Substitutions in an antibody Fv modelled against a fungal short-chain dehydrogenase

The target was a short-chain dehydrogenase from Penicillium digitatum, possibly just one domain of it: MTTFFTDQHVPGTNLTGQWTVISGSYKGVGLEAAKYFASWGANIILACCEPPAWELHPTAAVDECNALTAANGHSSTIEWWQINLADLSSVEAFCQRWLQGDRPLDILC

The starting Fv, with heavy and light chains each numbered sequentially, was: VH: QVQLQQSGPELVKPGASVKMSCKASGYTSTYLFIGWVKQRTGQGLEWIGEINVDYSYAYYNEKFKDKATLTADKSSNTAYMQLSSLTSEDSAVYFCARINYGNYYTMDYWGQGTTVTVSS VL: DIELTQSPASLSASVGETVTITCRASGNIKNSLAWYQQKQGKSPQLLVYKASNLADGVPSRFSGSGSGTQYSLKINSLQPEDFGSYYCQHYRGSYPWTFGGGTKLEIK

Predicted complex (target, then binder):
């Protein structure tokens, strides 16, 4: 268990430099989780579908997380990557995009 | 070295569709993503969308989602773009480019472009 | 969507001059910016990635700089082959990966 800690919700948690992928994350519970991870210094990929043009865009979630990283003195990477979890081809393309980089996957939600 | 060869110029009538190709060759290694860019005469570059060739999964600029359809053939390393319901606004050069998604995004190898002319 | 504003839209300069082209983003793009050169009648070519890194084979007279919302491409000692158009592109956040409006560089 190289990526887990027994007390991940202890006050003072520090995830600086860790890479997280959070599914379903542009609003609701997923966004709340992303905001905590951002405040703790994690790099975050918000993995969710593109909503209809009239809904709040996932870039608003990215902006919120970026504000939290800045407020806590972090320089984390926060991005939205489109994925349709009901479509295996989308999942595979997402994975291929991920594998082109040299980043580890530390946390998957 | 990656090379992208695009299909030849197209002269088409308004209301028709056109399908163009972009064939990748050379040492592409793995994980081929092809992006598509529109350039009208004397104008700038517009990002249309991109496709993962291995799984034929495409991502679109909202502006083009009802105009362009991206497909691919993994066995030939070829990406395709079909433009539908053509108007004079669709007359342009269309480029394909390989996308590198490492720790940064680049369009590092470009095709020569396919010119589409929509006649009145 | 993040928008990129390039300035100037066009520029005339003599061989040997130094020029600077700017790209302003509507939001902080944290160096997620590339520069491309397009010679007339040709395909674009990558010049700079991650705001300041030269692509392979690009002459050292080209340099990229900037941070946040403000980025620049500088060309020292212009050569005749530098004539053409220059475009910035961001890749921060989400699709679309928007290009700037371009800068046309004309050599006198």
């Amino acid at each position: 268990m190289t990526t887990f800690f027994t007390d991940q919700h202890v006050p003072g948690t520090n995830l600086t430099g860790q890479w997280t992928v959070i599914s379903g994350s542009y609003k609701g519970v997923g966004l709340e989780a992303a905001k905590y991870f951002a405040s703790w210094g994690a790099n975050i990929i918000l993995a969710c579908c593109e909503p209809p043009a009239w809904e709040l865009h996932p870039t608003a979630a990215v902006d919120e997380c970026n504000a939290l990283t800045a407020a806590n003195g972090h320089s984390s990477t926060i991005e939205w990557w489109q994925i349709n979890l009901a479509d295996l081809s989308s999942v595979e393309a997402f994975c291929q995009r991920w594998l082109q980089g040299d980043r580890p996957l530390d946390i998957l939600c | 070295q990656v090379q992208l060869q695009q299909s030849g110029p197209e002269l088409v009538k308004p209301g028709a569709s056109v399908k163009m190709s972009c064939k990748a060759s050379g040492y592409t290694s793995t994980y081929l993503f092809i992006g598509w860019v529109k350039q009208r005469t004397g104008q700038g570059l517009e990002w249309i969308g991109e496709i993962n060739v291995d799984y034929s999964y495409a991502y679109y600029n909202e502006k083009f989602k009802d105009k362009a359809t991206l497909t691919a053939d993994k066995s030939s390393n070829t990406a395709y773009m079909q433009l539908s319901s053509l108007t004079s606004e669709d007359s342009a050069v269309y480029f394909c480019a390989r996308i590198n998604y490492g720790n940064y995004y680049t369009m590092d190898y470009w095709g020569q472009g396919t010119t589409v002319t929509v006649s009145s | 969507d993040i928008e990129l504003t390039q300035s100037p839209a066009s520029l005339s300069a003599s061989v040997g001059e130094t020029v600077t082209i700017t790209c302003r983003a509507s939001g902080n793009i944290k160096n997620s910016l590339a520069w491309y050169q397009q010679k007339q009648g040709k395909s674009p070519q990558l010049l700079v990635y991650k705001a300041s890194n030269l692509a392979d084979g690009v002459p050292s007279r080209f340099s990229g700089s900037g941070s946040g919302t403000q980025y620049s491409l500088k060309i020292n000692s212009l050569q005749p082959e530098d004539f053409g158009s220059y475009y910035c592109q961001h890749y921060r956040g989400s699709y679309p990966w928007t290009f700037g409006g371009g800068t046309k560089l004309e050599i006198k």

Every structure and every effect on binding described here was predicted by computer, not measured.

The first candidate combined heavy L32Y with light R92F/G93K. Heavy L32 had no steady target contact, light R92 hydrogen-bonded to target N66, and light G93 paired backbone to backbone with target W80. The combination was predicted to be severely damaging. No reliable binding mode emerged, so the three substitutions could not be judged separately, and the starting design remained the running best.

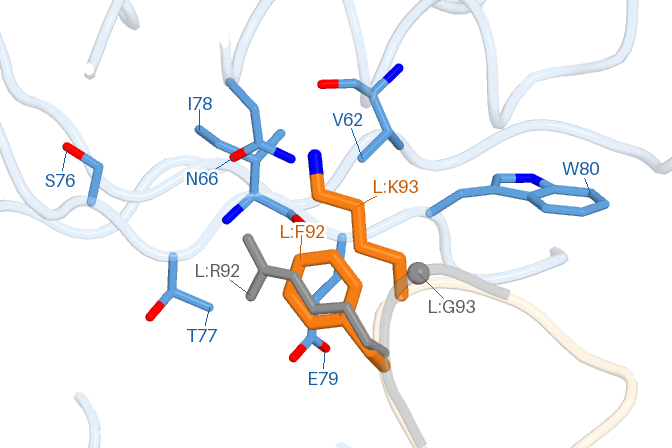
Light R92F/G93K is overlaid on the earlier pose near target N66 and W80, with old side chains gray, new ones orange and target residues blue. Dashes in these pictures mark polar contacts in a single prediction; the discussion ignores those that don't recur across predictions.

Light R92F/G93K, again replacing the partners of target N66 and W80, was next joined by heavy S29F, at a serine without steady contact. This too was predicted to be strongly damaging, with no dependable pose. The shared light pair was a possible cause, but each candidate also put an aromatic ring into the first heavy loop.

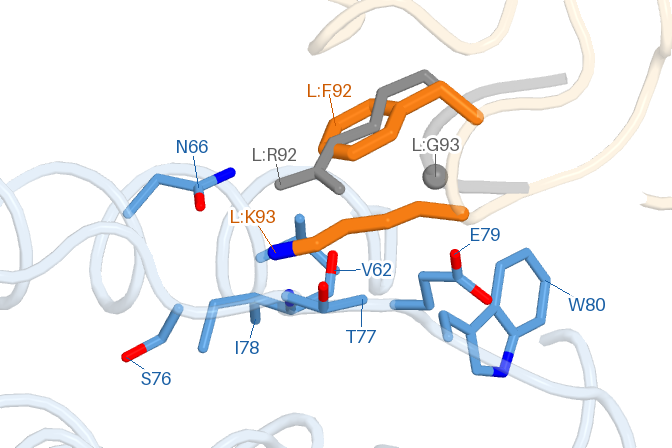
Light R92F/G93K is superimposed on the earlier pose beside target V62, N66 and S76 to W80.

Heavy F33Y/N103R came with light R92E. Heavy F33 lay against Q96 and R97 on a target helix, heavy N103 grazed target G101 to R103, and light R92 bonded to target N66. The prediction was a heavily damaging change, leaving the complex uncertain. An added hydroxyl may have crowded the ring's site, though the charge changes could equally have mattered.

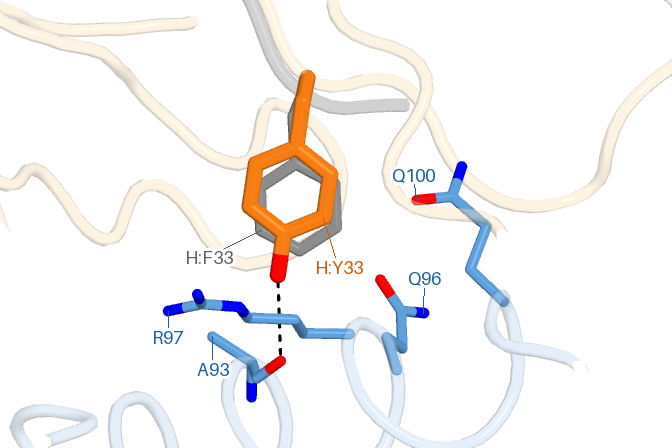
Heavy F33Y is shown with target A93, Q96, R97 and Q100.

Heavy F33S/Y55H with light S94Q altered three packing residues: heavy F33 on target Q96 and R97, heavy Y55 on target S89, E92 and Q96, and light S94 on target W80. The set was predicted to be very damaging and gave no trustworthy pose. Shrinking two rings along one helix plausibly removed too much contact surface.

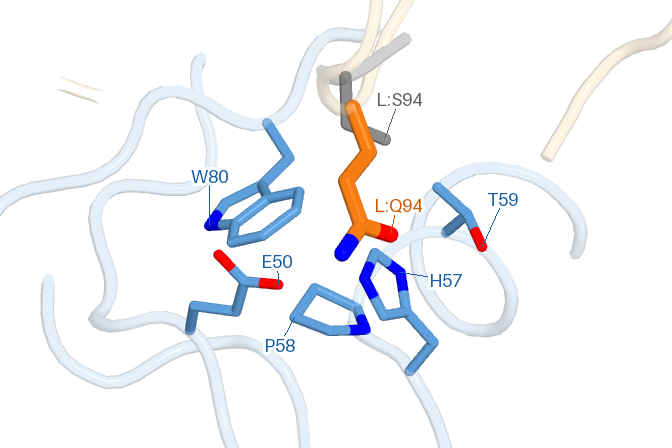
Light S94Q is placed on the earlier pose near target E50, T59 and W80.

Another candidate carried heavy Y31K/N52S and light R92F. Heavy Y31 had rested on target Q96, L99 and Q100, with a backbone hydrogen bond to Q100. Heavy N52 had touched target A93 and bonded to Q96, while light R92 had bonded to target N66. Together the substitutions were predicted to be advantageous, and this became the running best.

Heavy K31 now packed only against target Q96, heavy S52 kept the hydrogen bond to it, and light F92 lay on E79 in the target's strand. Heavy L32 gained a backbone bond to target Q96 and heavy Y59 reached target A93, while heavy D54 lost its hold on Q96 and heavy Y101 its backbone bond to Q100. The smaller serine may have let the helix settle differently, although no single substitution could be credited. Evidently light F92 could be accommodated, despite its earlier showing.

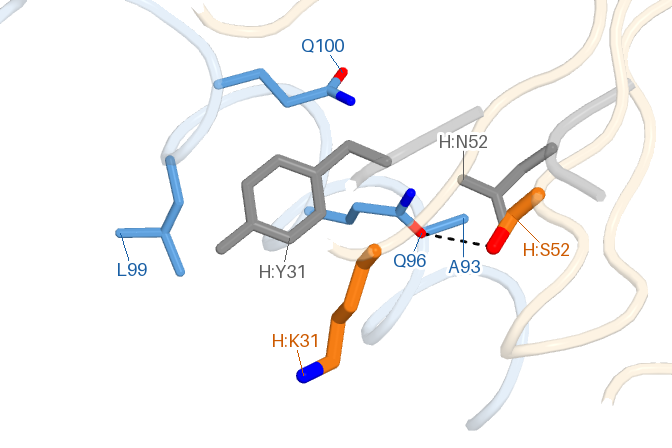
Heavy Y31K/N52S is shown against target A93, Q96, L99 and Q100.

On that background came heavy Y57W/Y101N/Y104H. Heavy Y57 covered target S89, S90 and A93, heavy Y101 brushed target Q100, and heavy Y104 hydrogen-bonded to target D102. The result was predicted to be severely damaging, with no settled pose. Small helix residues offer a shallow surface for a ring, and tryptophan may have fitted it less well than tyrosine.

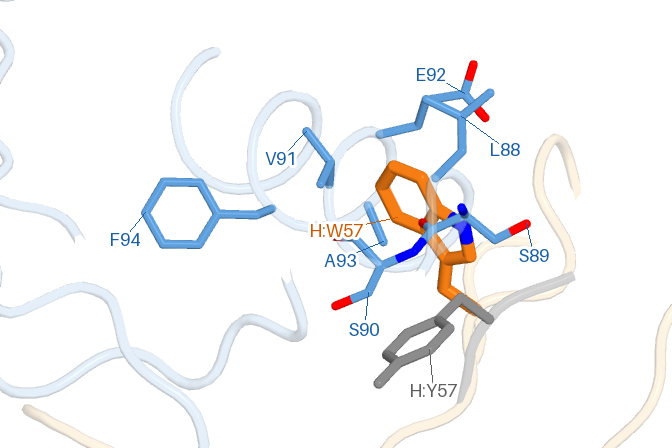
Heavy Y57W is overlaid on the earlier pose along target L88 to F94.

Heavy K31S/Y101S was combined with light K30R. Heavy K31 packed on target Q96, heavy Y101 skimmed target Q100, and light K30 bonded to the backbone of target S76. This candidate was predicted to be damaging, though less drastically. Heavy S31 hydrogen-bonded to target Q96 and Q100, heavy S101 packed on Q100, and heavy D54 regained its bond to Q96. Light R30 reached the backbones of target S75 and S76. These contacts did not explain the decline, but exposed hydrogen bonds often gain little, since they replace bonds to water.

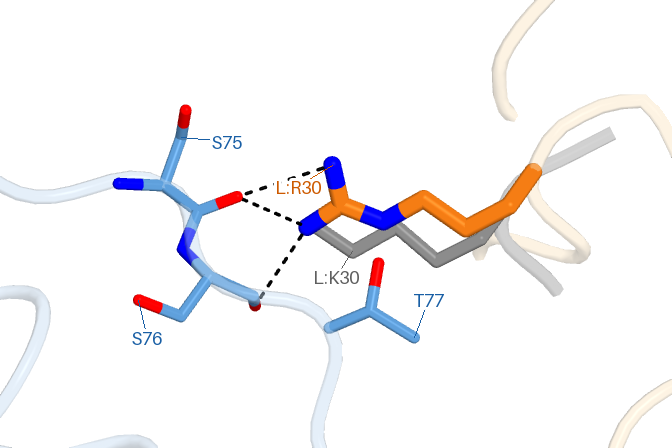
Light K30R is shown beside target S75, S76 and T77.

In heavy F33L/Y101F/Y105S, the original F33 lay across target Q96, R97 and Q100, Y101 just reached Q100, and Y105 had no regular partner. A strongly damaging effect was predicted, and the Fv could not be placed reliably. Leucine keeps hydrophobicity but loses the flat face that probably suited those long target side chains.

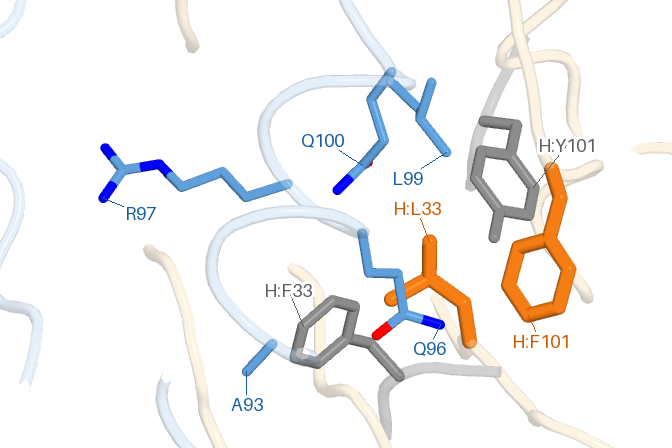
Heavy F33L/Y101F is shown with target A93, Q96, R97, L99 and Q100.

Heavy F33W/S52K/Y104R enlarged the ring on target Q96, R97 and Q100 and replaced the hydrogen-bonding partners of target Q96 and D102. It was predicted to be highly damaging, with no credible pose. Two bulkier residues beside Q96 may have overfilled the space.

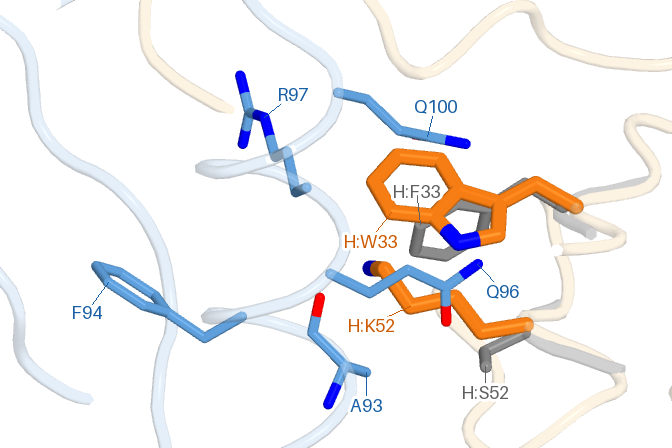
Heavy F33W/S52K is superimposed on the earlier pose near target A93, Q96, R97 and Q100.

Heavy F33S then appeared with light S94I/Y95D. Besides the ring on the helix, this replaced light S94, which packed on target W80 and bonded to Q82, and light Y95, which grazed target Q82 and R97. Predictions marked it as severely damaging and offered no firm pose. Helix and strand contacts were both put at risk, and either loss might have sufficed.

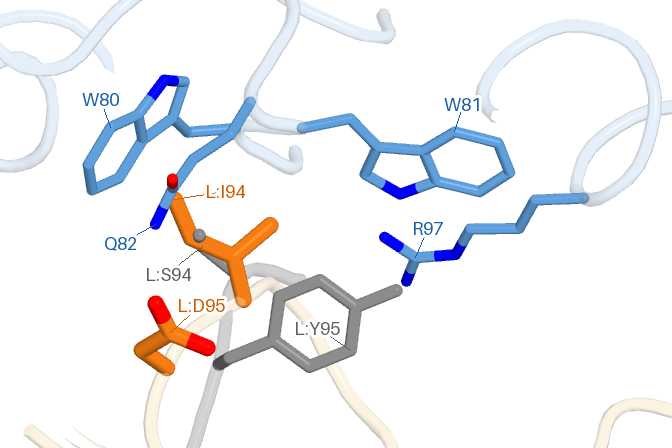
Light S94I/Y95D is placed on the earlier pose beside target W80 to Q82 and R97.

Heavy Y57R/Y101N/Y105H exchanged three tyrosines: the first on target S89, S90 and A93, the second lightly on Q100, the third without steady contact. The exchange was predicted to be very damaging, leaving the binding mode unresolved. A flexible, charged arginine seemed a poor replacement for a ring over small neutral residues.

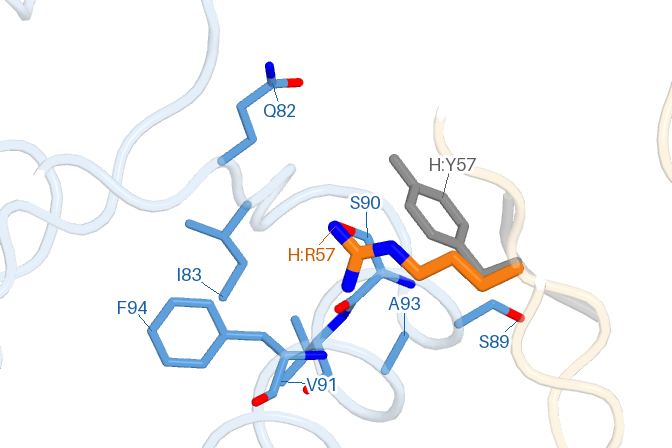
Heavy Y57R is overlaid on the earlier pose near target Q82, S89, S90 and A93.

Heavy Y57R/Y101F with light F92S changed the same partners of target S89, S90, A93 and Q100, plus the ring on target E79. Again the predicted effect was strongly damaging, without a reliable pose. The recurrence cast suspicion on heavy Y57R, though both candidates had also changed heavy Y101.

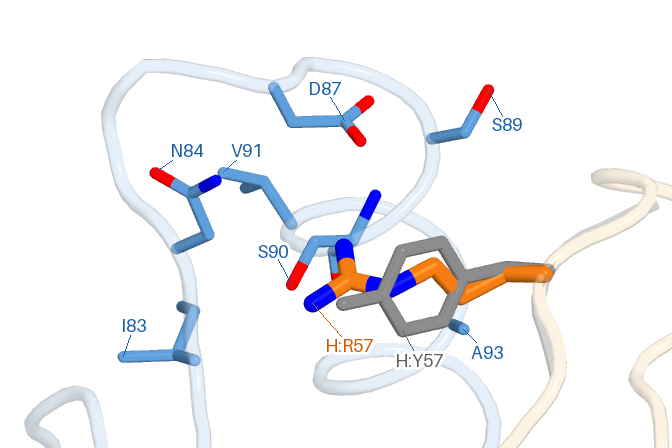
Heavy Y57R is superimposed on the earlier pose near target D87, S89, S90 and A93.

Of heavy Y57L/Y105W and light K50T, only the first replaced a steady contact, the one with target S89, S90 and A93. This candidate was predicted to be heavily damaging and yielded no convincing complex. Heavy Y101 was intact this time, strengthening the case for heavy Y57, although the other two positions might have supported loop shape.

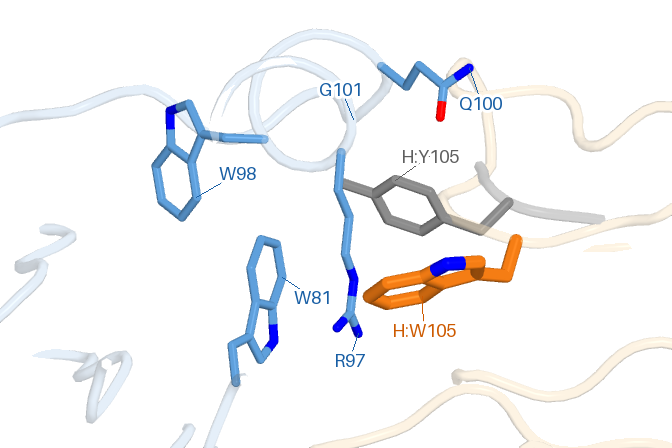
Heavy Y105W is placed on the earlier pose near target W81, R97, W98 and Q100.

Heavy Y101M accompanied light Y91F/S94D. Heavy Y101 made glancing contact with target Q100, light Y91 had no steady contact, and light S94 engaged target W80 and Q82. The trio was predicted to be severely damaging, with the pose uncertain. Pressing a carboxylate against tryptophan could have cost hydration without adequate return.

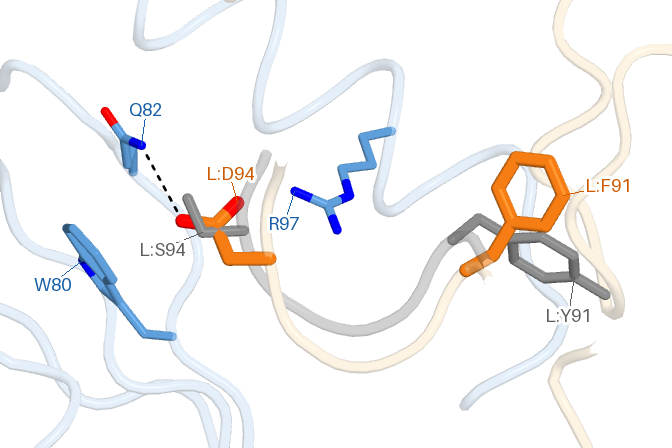
Light Y91F/S94D is shown with target W80, Q82 and R97.

Light Y91G/G93K/Y95L was confined to the third light loop. Y91 had no steady partner, G93 now only brushed target E79 to W81, and Y95 grazed target Q82 and R97. The candidate was predicted to be strongly advantageous and became the running best.

Light K93 packed on target V62, formed a salt bridge with D63, made a backbone hydrogen bond to E79 and restored the backbone pairing with W80. Light G91 and L95 only skimmed target E79 and Q82, respectively, and heavy Y101 recovered its backbone bond to target Q100. Lysine suited the site, with a hydrocarbon stem for the valine and a charged tip for the aspartate. Yet G93K had also been in the first two candidates, so any benefit apparently depended on context. Perhaps removing two tyrosines let the loop reach the strand.

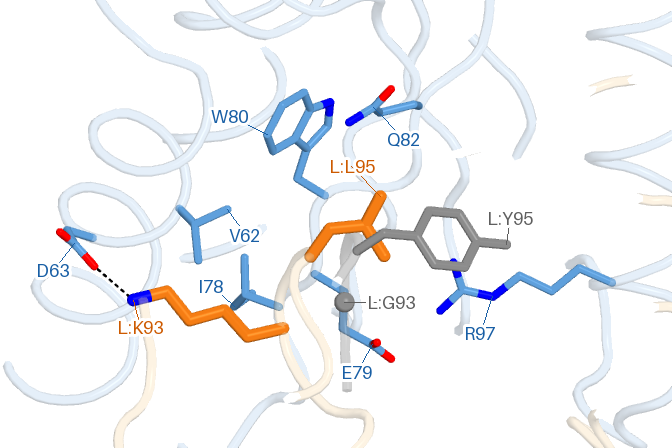
Light G93K/Y95L is shown with target V62, D63, E79, W80 and Q82.

Heavy D54L with light K30L/K93F made three charged positions hydrophobic. Heavy D54 scarcely touched target Q96, light K30 bonded to the backbones of target S75 and S76, and light K93 engaged target V62, D63, E79 and W80. This was predicted to be highly damaging, and no dependable pose remained. Neither new light side chain could donate a hydrogen bond or form a salt bridge, a likely cause.

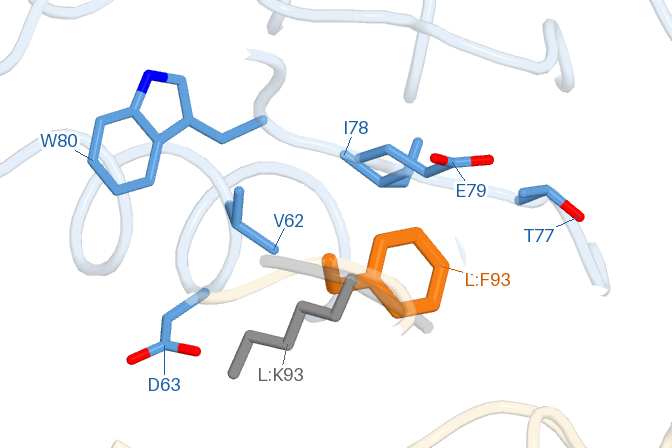
Light K93F is shown near target V62, D63 and T77 to W80.

Heavy F33N/Y57K/Y101R replaced three rings along the target helix: F33 on Q96, R97 and Q100, Y57 on S89, S90 and A93, and Y101 on R97 and Q100. A severely damaging outcome was predicted, with no clear pose. Much of the flat packing surface was gone, and the new arginine may have repelled target R97.

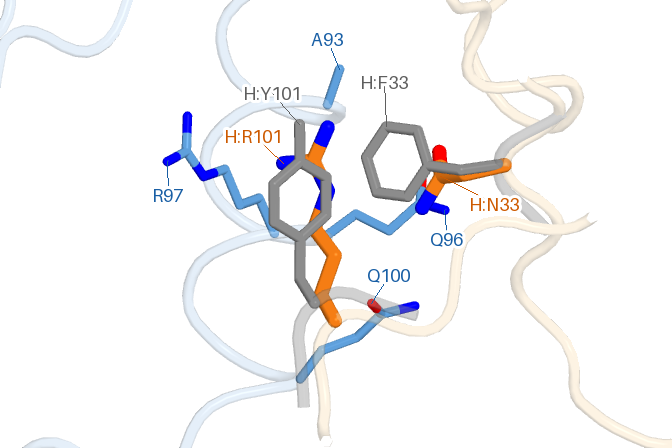
Heavy F33N/Y101R is overlaid on the earlier pose near target A93, Q96, R97 and Q100.

Heavy K31L/G102N came with light S94P. Heavy K31 lay on target Q96, heavy G102 brushed target Q100 and G101, and light S94 rested on target W80. The changes were predicted to be strongly damaging and gave no secure pose. Losing a glycine and adding a proline both restrict backbone geometry, which may have distorted the loops.

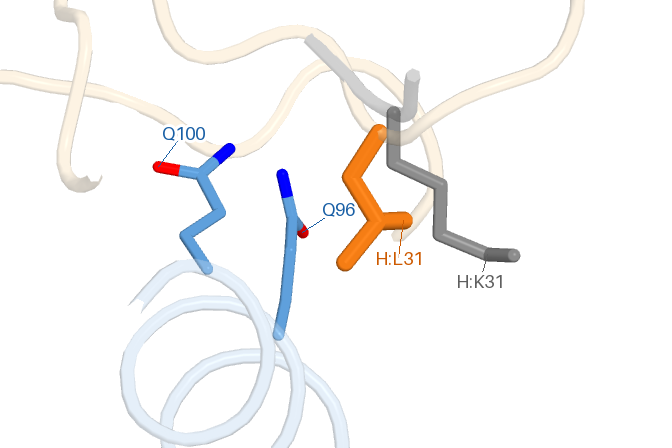
Heavy K31L is placed on the earlier pose beside target Q96 and Q100.

The overall best carried heavy Y31K/N52S and light Y91G/R92F/G93K/Y95L. It had a confidently modelled interface and was predicted to be far better than the start: VH: QVQLQQSGPELVKPGASVKMSCKASGYTSTKLFIGWVKQRTGQGLEWIGEISVDYSYAYYNEKFKDKATLTADKSSNTAYMQLSSLTSEDSAVYFCARINYGNYYTMDYWGQGTTVTVSS VL: DIELTQSPASLSASVGETVTITCRASGNIKNSLAWYQQKQGKSPQLLVYKASNLADGVPSRFSGSGSGTQYSLKINSLQPEDFGSYYCQHGFKSLPWTFGGGTKLEIK

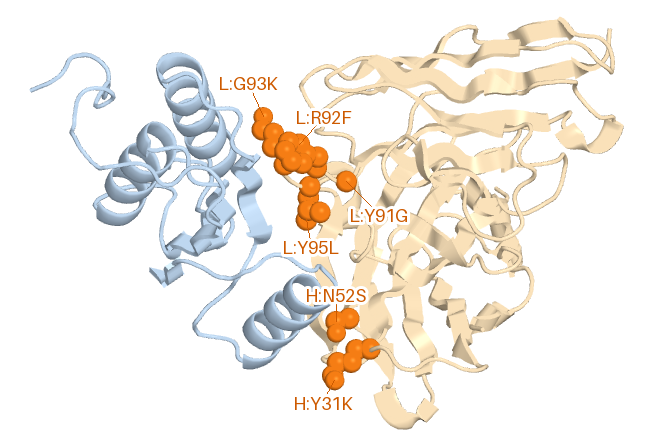
The whole final complex shows the target in pale blue and the binder in pale orange, with side chains that differ from the start as orange spheres.

The predictions favored a binder that gripped two target surfaces. Along the helix from S89 to Q100, they favored aromatic packing from heavy F33, Y55, Y57, Y59 and Y101, with heavy K31, the heavy L32 backbone and a small polar heavy S52 gathered around target Q96. At the strand from T77 to Q82, they favored a ring at light 92, a small serine at light 94 against target W80, and a lysine at light 93 that paired with the strand backbone while reaching target V62 and D63. That lysine succeeded alongside smaller residues at light 91 and 95. Light K30 supplied hydrogen bonds to the neighboring target loop.

They argued against replacing heavy F33, Y57 or Y101 or light S94, making the two contacting light lysines hydrophobic, or expecting extra hydrogen bonds alone to help. Because substitutions always came in groups, these preferences were best supported for the combinations modelled and less certain for any single position.